# Changes to a helical minibinder against a gp53-like domain

Target, a gp53-like domain-containing protein from Enterobacterales (possibly a single domain of it): MYVGGTTFQTDGNISGPVWGGYLNNWINDRVRESGQLSVNGDSWWYKDHRTGLYFQGGHAIGNITDNGEAYRIALNISVPNRLLHVSVTIKNFAQGYQTTWNPQVSDLSGARDAFTWFHGTAERDVYWMAVGY

Starting binder, 78 residues: QSEESKKQYDQIFAEYTQKVAQVYAEFKQFEKEEKKKGKETGDKKKAERAIKKKAKKSNERLEELQRERTRKNNEVHQ

Predicted complex (target, then binder):
Amino acid sequence: MYVGGTTFQTDGNISGPVWGGYLNNWINDRVRESGQLSVNGDSWWYKDHRTGLYFQGGHAIGNITDNGEAYRIALNISVPNRLLHVSVTIKNFAQGYQTTWNPQVSDLSGARDAFTWFHGTAERDVYWMAVGY
Amino acid sequence: QSEESKKQYDQIFAEYTQKVAQVYAEFKQFEKEEKKKGKETGDKKKAERAIKKKAKKSNERLEELQRERTRKNNEVHQ
């Protein structure tokens, strides 16, 4: 069926100049453009373009020293305004043991490109997630 | 995210990972040599202080590499 340069396809798709070809492709492109995911090894980030929210995370390898110092994690991508929340989870602790201490995270006020965390045990290998805008 | 941006992020990560591996390898070699010196001289506390000092410098290098990775990602992201 052909109406004004628009074609109804036998597979149920619609083609026409208004969307530069097939309608299903045009729709899918609009959905993809509403947000973008980037993944690079264990590092990832997602920006929601409607709200400006960033979600990101990764795997952090602890510092070489284990003398109880706090550890800085640089974000994968800086956020324009500030961090809202950070979660840190100890990766793959030895079977049969549990840490009774939660990771501690620095004050996030005004933080845009990094946060600092601390755990009072020897565990230095963590997954982290941060939300910011 | 374009295919070009993905290639740039992958290159940034690969360079970062390689440099991080070098820092760890250099530290482990330094640690091995200092422990050997401590056994040979009998002064293990001197070796421990040297290892601790190197560890601090190595950690400073790791933080520099992390900041550089973020900076490069920011440049691609915009």
């Amino acid at each position: 069926m052909y109406v004004g340069g628009t074609t109804f396809q036998t597979d149920g798709n619609i083609s026409g100049p208004v969307w530069g070809g097939y309608l299903n492709n045009w729709i899918n492109d609009r959905v993809r453009e509403s947000g973008q995911l980037s993944v690079n090894g264990d590092s990832w980030w997602y920006k929601d373009h409607r709200t400006g929210l960033y979600f990101q995370g990764g795997h952090a390898i602890g510092n070489i020293t284990d003398n109880g110092e706090a550890y800085r994690i640089a974000l994968n991508i800086s956020v324009p305004n500030r961090l809202l929340h950070v979660s840190v989870t100890i990766k793959n602790f030895a079977q049969g043991y549990q840490t009774t201490w939660n990771p501690q995270v620095s004050d996030l006020s005004g933080a845009r490109d990094a946060f600092t965390w601390f755990h009072g045990t020897a565990e230095r290998d963590v997954y982290w997630m941060a939300v910011g805008y | 995210q374009s295919e070009e941006s993905k290639k740039q992020y992958d290159q940034i990560f690969a360079e970062y990972t390689q440099k991080v591996a070098q820092v760890y390898a250099e530290f482990k070699q330094f640690e091995k040599e200092e422990k050997k010196k401590g056994k040979e001289t009998g002064d293990k506390k001197k070796a421990e202080r040297a290892i601790k000092k190197k560890a601090k410098k190595s950690n400073e290098r790791l933080e520099e590499l992390q900041r550089e990775r973020t900076r490069k990602n920011n440049e691609v992201h915009q």

The site spanned several target strands and loops. The binder's first helix met target Trp45, Asn40 and Ile64. Its second helix ran from target Ile64 past Arg72 to Tyr54 and Ile77, forming hydrogen bonds along the target backbone from Ala74 to Ser78.

All structures, and all verdicts on whether a change strengthened, weakened or maintained binding, were computed rather than measured. Each candidate was made from the running best and compared with it.

## The end of the second helix

Candidate 1 carried p.His77Phe, and predicted binding was stronger. The histidine had hydrogen-bonded to target Tyr54 and rested against both it and Ile77. Phenylalanine gave up the bond but kept both neighbours and also reached target Gln36, Trp45 and Lys47. A nonpolar ring probably suited this largely aromatic and aliphatic patch better. This candidate became the running best.

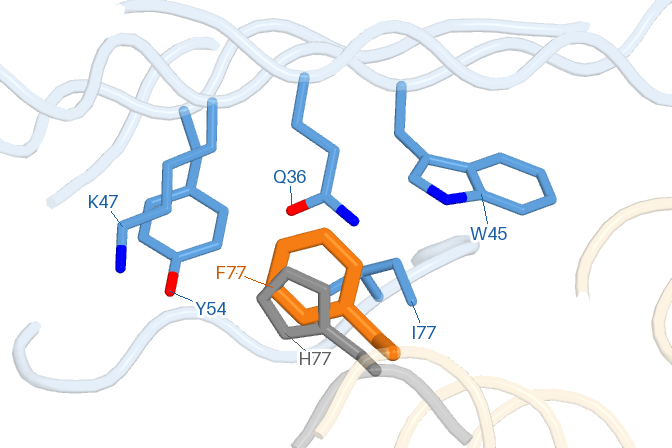
The p.His77Phe change beside target Gln36, Trp45, Lys47, Tyr54 and Ile77, with the old side chain gray, the new one orange and target residues blue. These views use one predicted model apiece and draw its polar contacts as dashes; the text goes by what most predictions agree on, which may be fewer bonds.

## The first helix and the periphery

Candidate 2, p.Asp10Ser, left predicted binding about the same. Aspartate had hydrogen-bonded to target Asn40, which the shorter serine only grazed. Binder Phe13 gained packing against target Gly41 and Ser43, perhaps offsetting this and other lost contacts. The change was set aside.

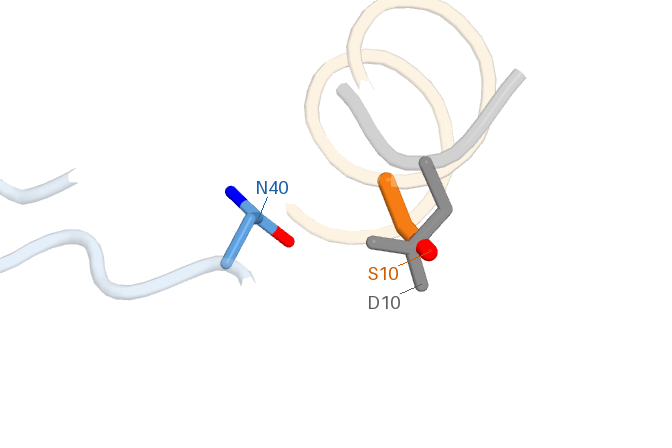
The p.Asp10Ser change beside target Asn40.

With p.Phe13Tyr, candidate 3 showed no appreciable shift in predicted binding. Either ring lay against target Asn40, and the added hydroxyl found no steady hydrogen-bond partner on the target. The binder kept Phe13.

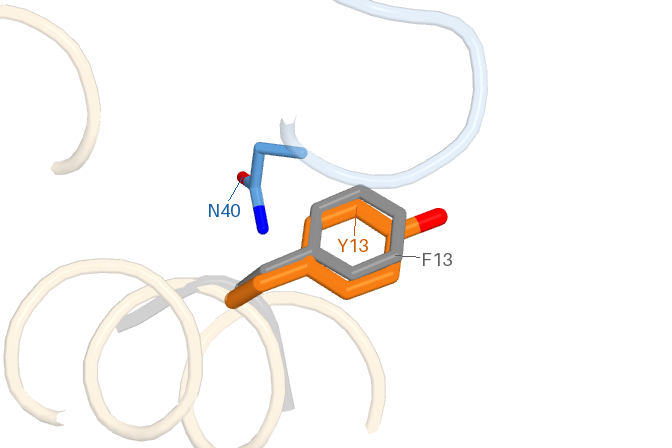
The p.Phe13Tyr change next to target Asn40.

Candidate 4 introduced p.Glu48Lys in the second helix, and predicted binding held level. Neither side chain made lasting contact with the target, which probably explained why reversing the charge mattered so little. The running best stood.

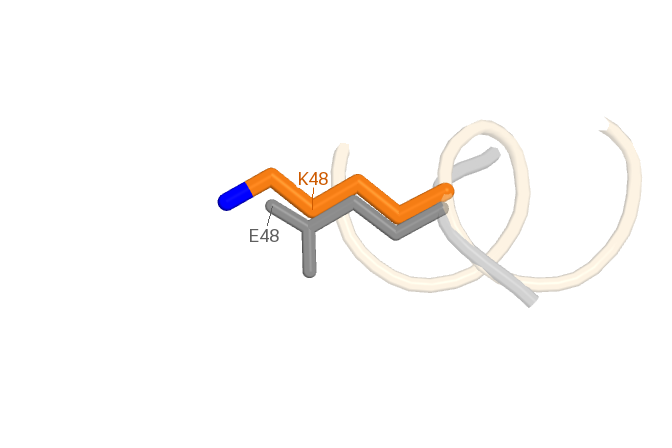
The p.Glu48Lys change, with no target residue near enough to draw.

For candidate 5, p.Gln1Met, predicted binding was much weaker. Glutamine at the binder's N-terminus had lacked a steady partner, whereas methionine settled against target Ser38. Meanwhile, binder Phe77 lost its packing with target Lys47 and Tyr54. The new contact may have come at the cost of a less favorable seating in this background. The change was not kept.

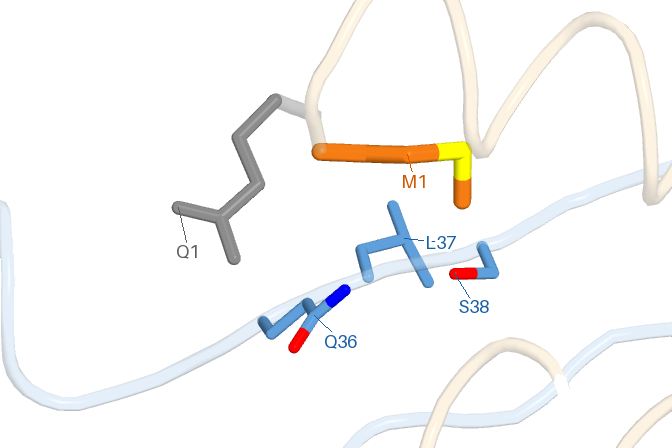
The p.Gln1Met change near target Gln36, Leu37 and Ser38, with the old binder laid onto the new pose.

Candidate 6 combined p.Gln1Met, p.Phe13Tyr and p.Phe27Thr, and it too gave far weaker predicted binding. Beforehand, binder Gln1 had been unengaged, while Phe13 had touched target Asn40 and binder Phe27 had touched target Ile64. The candidate could not be placed reliably on the target, so contacts could not explain the loss. It was dropped.

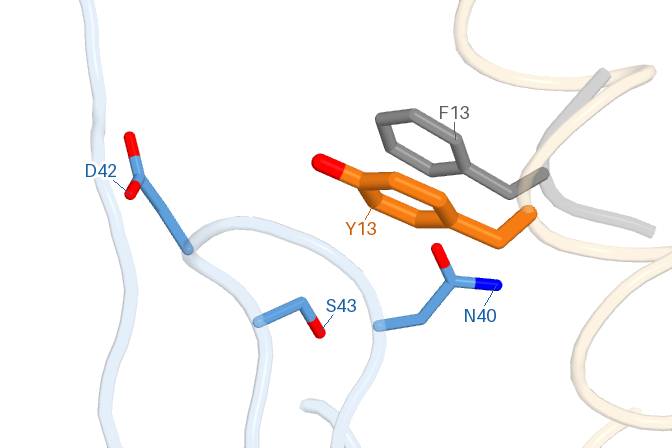
The p.Phe13Tyr change with target Asn40, Asp42 and Ser43.

## Along the target from Tyr71 to Ser78

Candidate 7 paired p.Lys37Arg with p.Glu63Gln, leaving predicted binding essentially unchanged. Binder position 37 had no steady target contact in either form. At binder position 63, glutamine kept glutamate's packing against target Arg72 and added hydrogen bonds to that residue's backbone and to target Tyr71. The extra bonds brought no clear benefit, and the pair was not adopted.

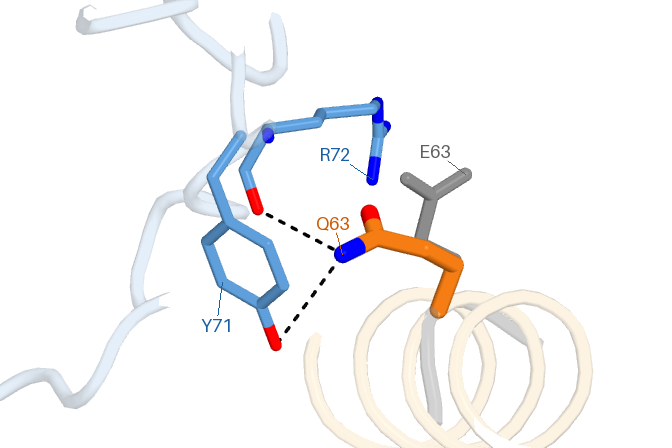
The p.Glu63Gln change beside target Tyr71 and Arg72.

In candidate 8, p.Tyr24Gln and p.Asn74Ser made predicted binding much weaker. Binder Tyr24 had covered target Ile64, a contact that glutamine did not maintain. Binder Asn74 had bonded to both the backbone and side chain of target Ser78, while serine kept only the backbone bond. Lost nonpolar cover, shorter polar reach or both could have been responsible. Neither change was retained.

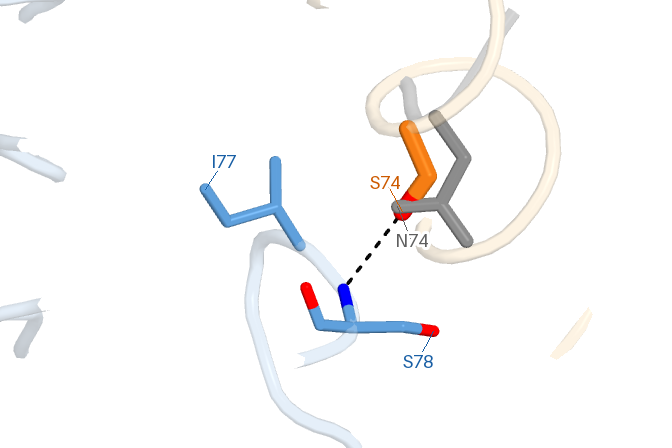
The p.Asn74Ser change near target Ile77 and Ser78.

Candidate 9 brought together p.Asp10Ser and p.Glu63Gln, and predicted binding strengthened. Binder position 10 again gave up its bond to target Asn40. Binder Gln63 retained the packing against target Arg72 and now bonded to both its backbone and side chain. Elsewhere, binder Phe13 gained contact with target Gly41 and Ser43, and binder Gln66 with target Ala74, although binder Arg69 lost its hydrogen bonds. Neither change had helped in its earlier setting, so the gain seemed to depend on the combination. Both entered the running best.

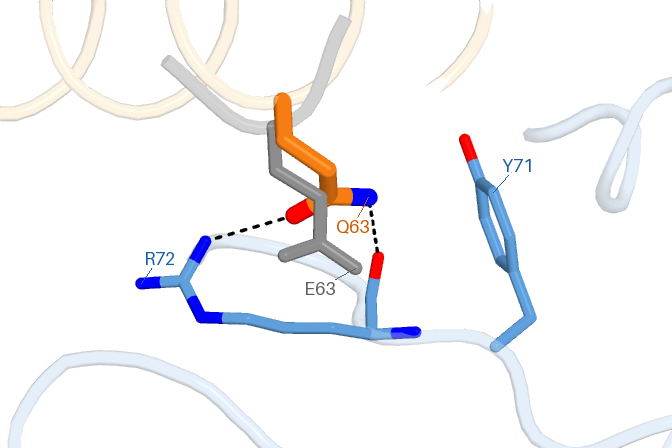
The p.Glu63Gln change with target Tyr71 and Arg72.

## Around target Ser38 and Trp45

Candidate 10 carried p.Tyr9Asn and was weaker in predicted binding. Like tyrosine, asparagine touched target Trp45, and it added a hydrogen bond to target Ser38. Farther away, binder Gln63 lost its bond to the side chain of target Arg72, and binder Gln66 its packing with target Ala74. The local contacts did not readily explain the decline, and the change was discarded.

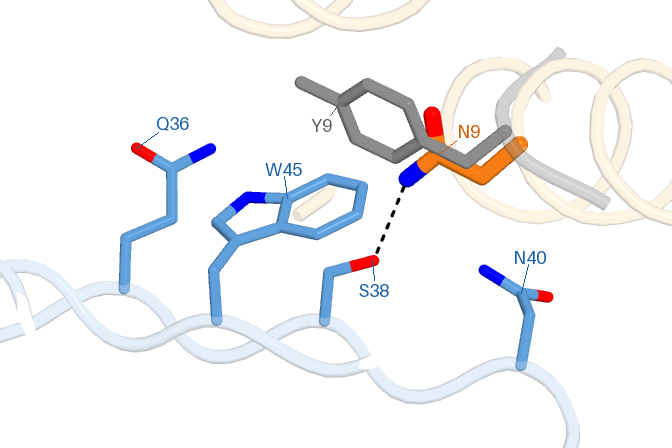
The p.Tyr9Asn change among target Gln36, Ser38, Asn40 and Trp45.

With p.Gln1Met, p.Tyr9Glu and p.Phe27Thr, candidate 11 had stronger predicted binding. Binder Gln1, by then bonded to the backbone of target Leu37, gave way to a methionine lying across target Gln36, Ser38 and Trp45. Binder Glu9 replaced tyrosine's packing with hydrogen bonds to target Ser38 and Trp45, whose hydroxyl and indole NH can both donate to a carboxylate. Binder Thr27 only brushed target Ile64, where phenylalanine had packed. Binder Arg69 also regained its bonds to target Ser43 and Asn76.

Since methionine alone had been harmful, replacing the bulky binder Tyr9 may have made room for it beside target Trp45, but no candidate isolated that effect. All three changes passed into the running best.

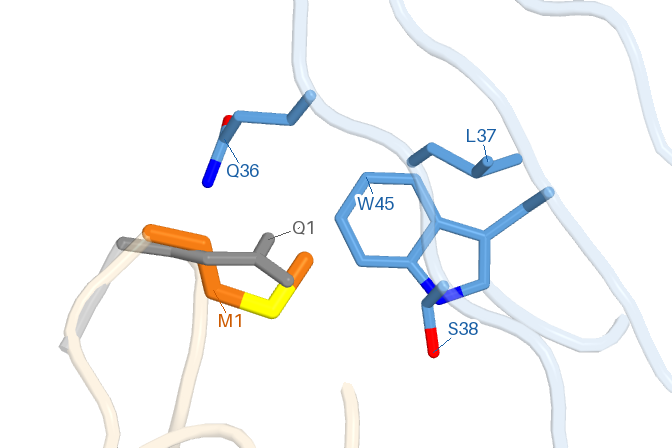
The p.Gln1Met change beside target Gln36, Leu37, Ser38 and Trp45.

Candidate 12, p.Phe13Ser, weakened predicted binding sharply. The ring had rested on target Asn40 and Ser43, and with serine no dependable bound arrangement emerged. Given that tyrosine had been tolerated alone, this position probably needed a large side chain to span the gap to the target. Binder Phe13 stayed.

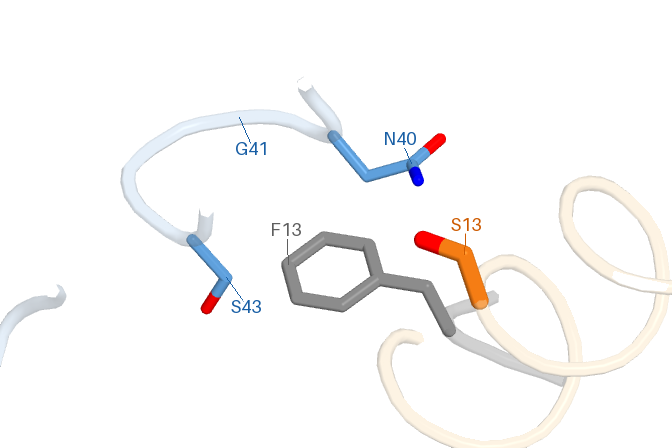
The p.Phe13Ser change near target Asn40, Gly41 and Ser43.

## Across the face of both helices

Candidate 13 combined p.Glu9Ala, p.Asn59Tyr and p.Gln78Glu, and predicted binding was far weaker. Alanine could not reproduce the bonds to target Ser38 and Trp45. Binder Asn59 had contacted target Asn63 and Ile64, bonding to the latter's backbone. Tyrosine stayed against target Asn63 but left Ile64 for Tyr71 and the Arg72 backbone. Binder Gln78 had engaged target Tyr54, Ile77 and Ser78, whereas glutamate held none of them. With three regions disturbed, no single cause could be assigned. The candidate was rejected.

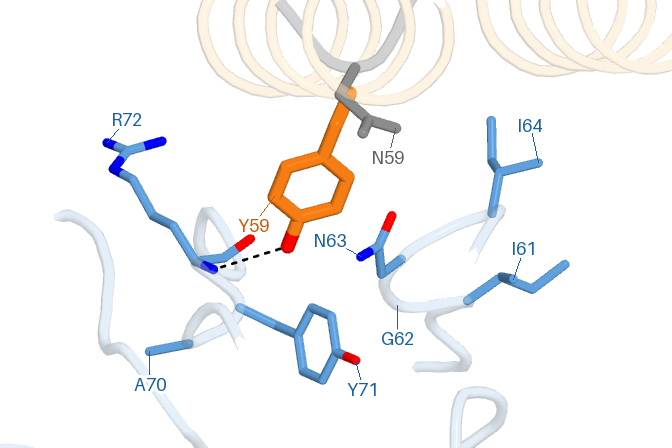
The p.Asn59Tyr change among target residues including Asn63, Ile64, Tyr71 and Arg72.

For candidate 14, p.Glu9Lys, p.Asn59Ser and p.Arg67Met produced much weaker predicted binding, and the running best stood. The modelled placement was too uncertain to reveal new contacts. Lysine could not have accepted glutamate's hydrogen bonds from target Ser38 and Trp45, and serine may have been too short to reach target Ile64. Methionine removed the positive charge of binder Arg67 from beside target Arg72, but any relief failed to rescue the combination.

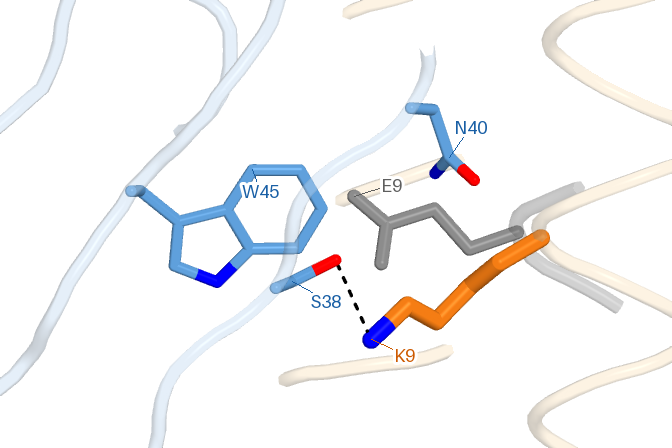
The p.Glu9Lys change with target Ser38, Asn40 and Trp45.

Candidate 15 carried p.Phe13Leu, p.Gln63Tyr and p.Arg67Tyr, and its predicted binding weakened greatly. Leucine kept the contact with target Asn40 but not Ser43. Binder Tyr63 packed against and bonded to the side chain of target Arg72, giving up glutamine's backbone bond. Binder position 67 moved from target Arg72 to Asp113. Reduced packing at position 13 or the lost backbone bond may have contributed, though the effects were inseparable. None of the changes was kept.

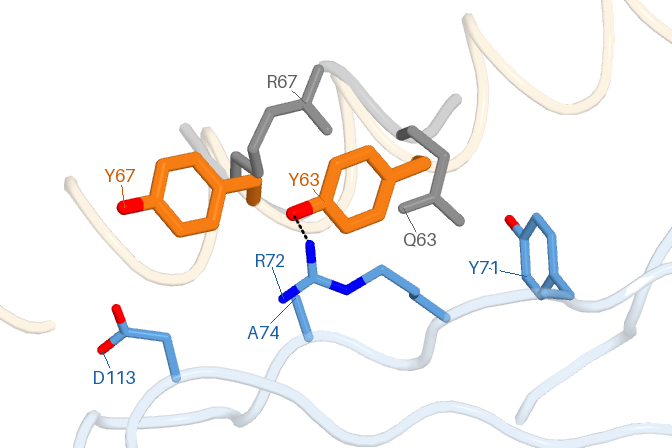
The p.Gln63Tyr and p.Arg67Tyr changes near target Tyr71, Arg72, Ala74 and Asp113.

Candidate 16 paired p.Glu31Gln with p.Thr70Trp, and predicted binding came out far weaker. Binder Glu31 had only skimmed target Ile64, while binder Thr70 had bonded to the backbone of target Leu75 and leaned on Ile77. No trustworthy complex was obtained. Tryptophan plausibly crowded a closely fitted position, although it was never tried alone. The pair was dropped.

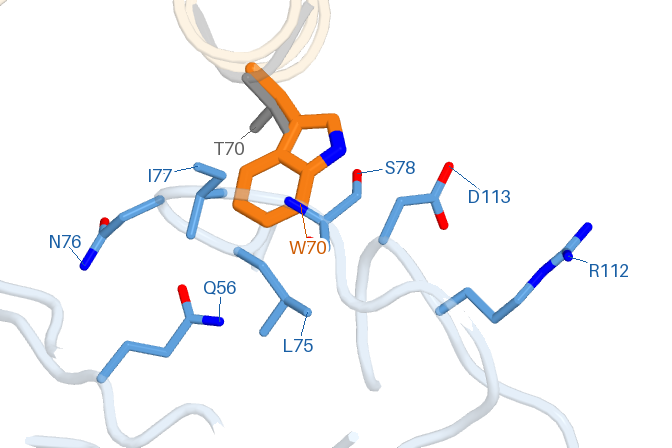
The p.Thr70Trp change, laid onto the earlier design's pose, among target residues including Leu75, Asn76, Ile77 and Ser78.

## The whole interface

Candidate 11 was the overall best, with a confidently modelled interface and far stronger predicted binding than the start. It carried p.Gln1Met, p.Tyr9Glu, p.Asp10Ser, p.Phe27Thr, p.Glu63Gln and p.His77Phe.

Final binder: MSEESKKQESQIFAEYTQKVAQVYAETKQFEKEEKKKGKETGDKKKAERAIKKKAKKSNERLQELQRERTRKNNEVFQ

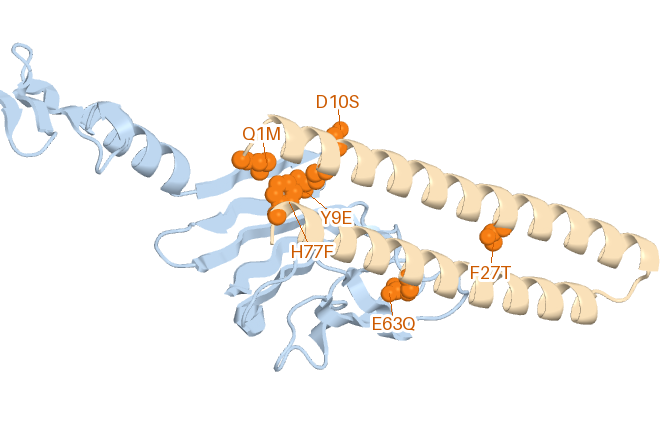
The final complex, with the target pale blue, the binder pale orange and side chains that differ from the start as orange spheres.

The predictions favored phenylalanine at binder position 77, against target Trp45 and Ile77, and an aromatic ring at binder position 13, over target Asn40. Near target Ser38 and Trp45, they favored a hydrogen-bond-accepting glutamate at binder position 9 with methionine at position 1, a pairing seen only alongside binder Thr27. Binder Ser10 and Gln63 likewise helped as a set.

The best model also kept binder Tyr24 against target Ile64 and held the target backbone through a row of polar binder residues: Asn59, Gln63, Gln66, Thr70, Asn73, Asn74 and Gln78. The predictions disfavored a small residue at binder position 13, asparagine at 9, and Met1 introduced alone. On the less direct evidence of combined changes, they also argued against alanine or lysine at 9, removing the ring at 24, and shortening members of the polar row or replacing them with bulky aromatics.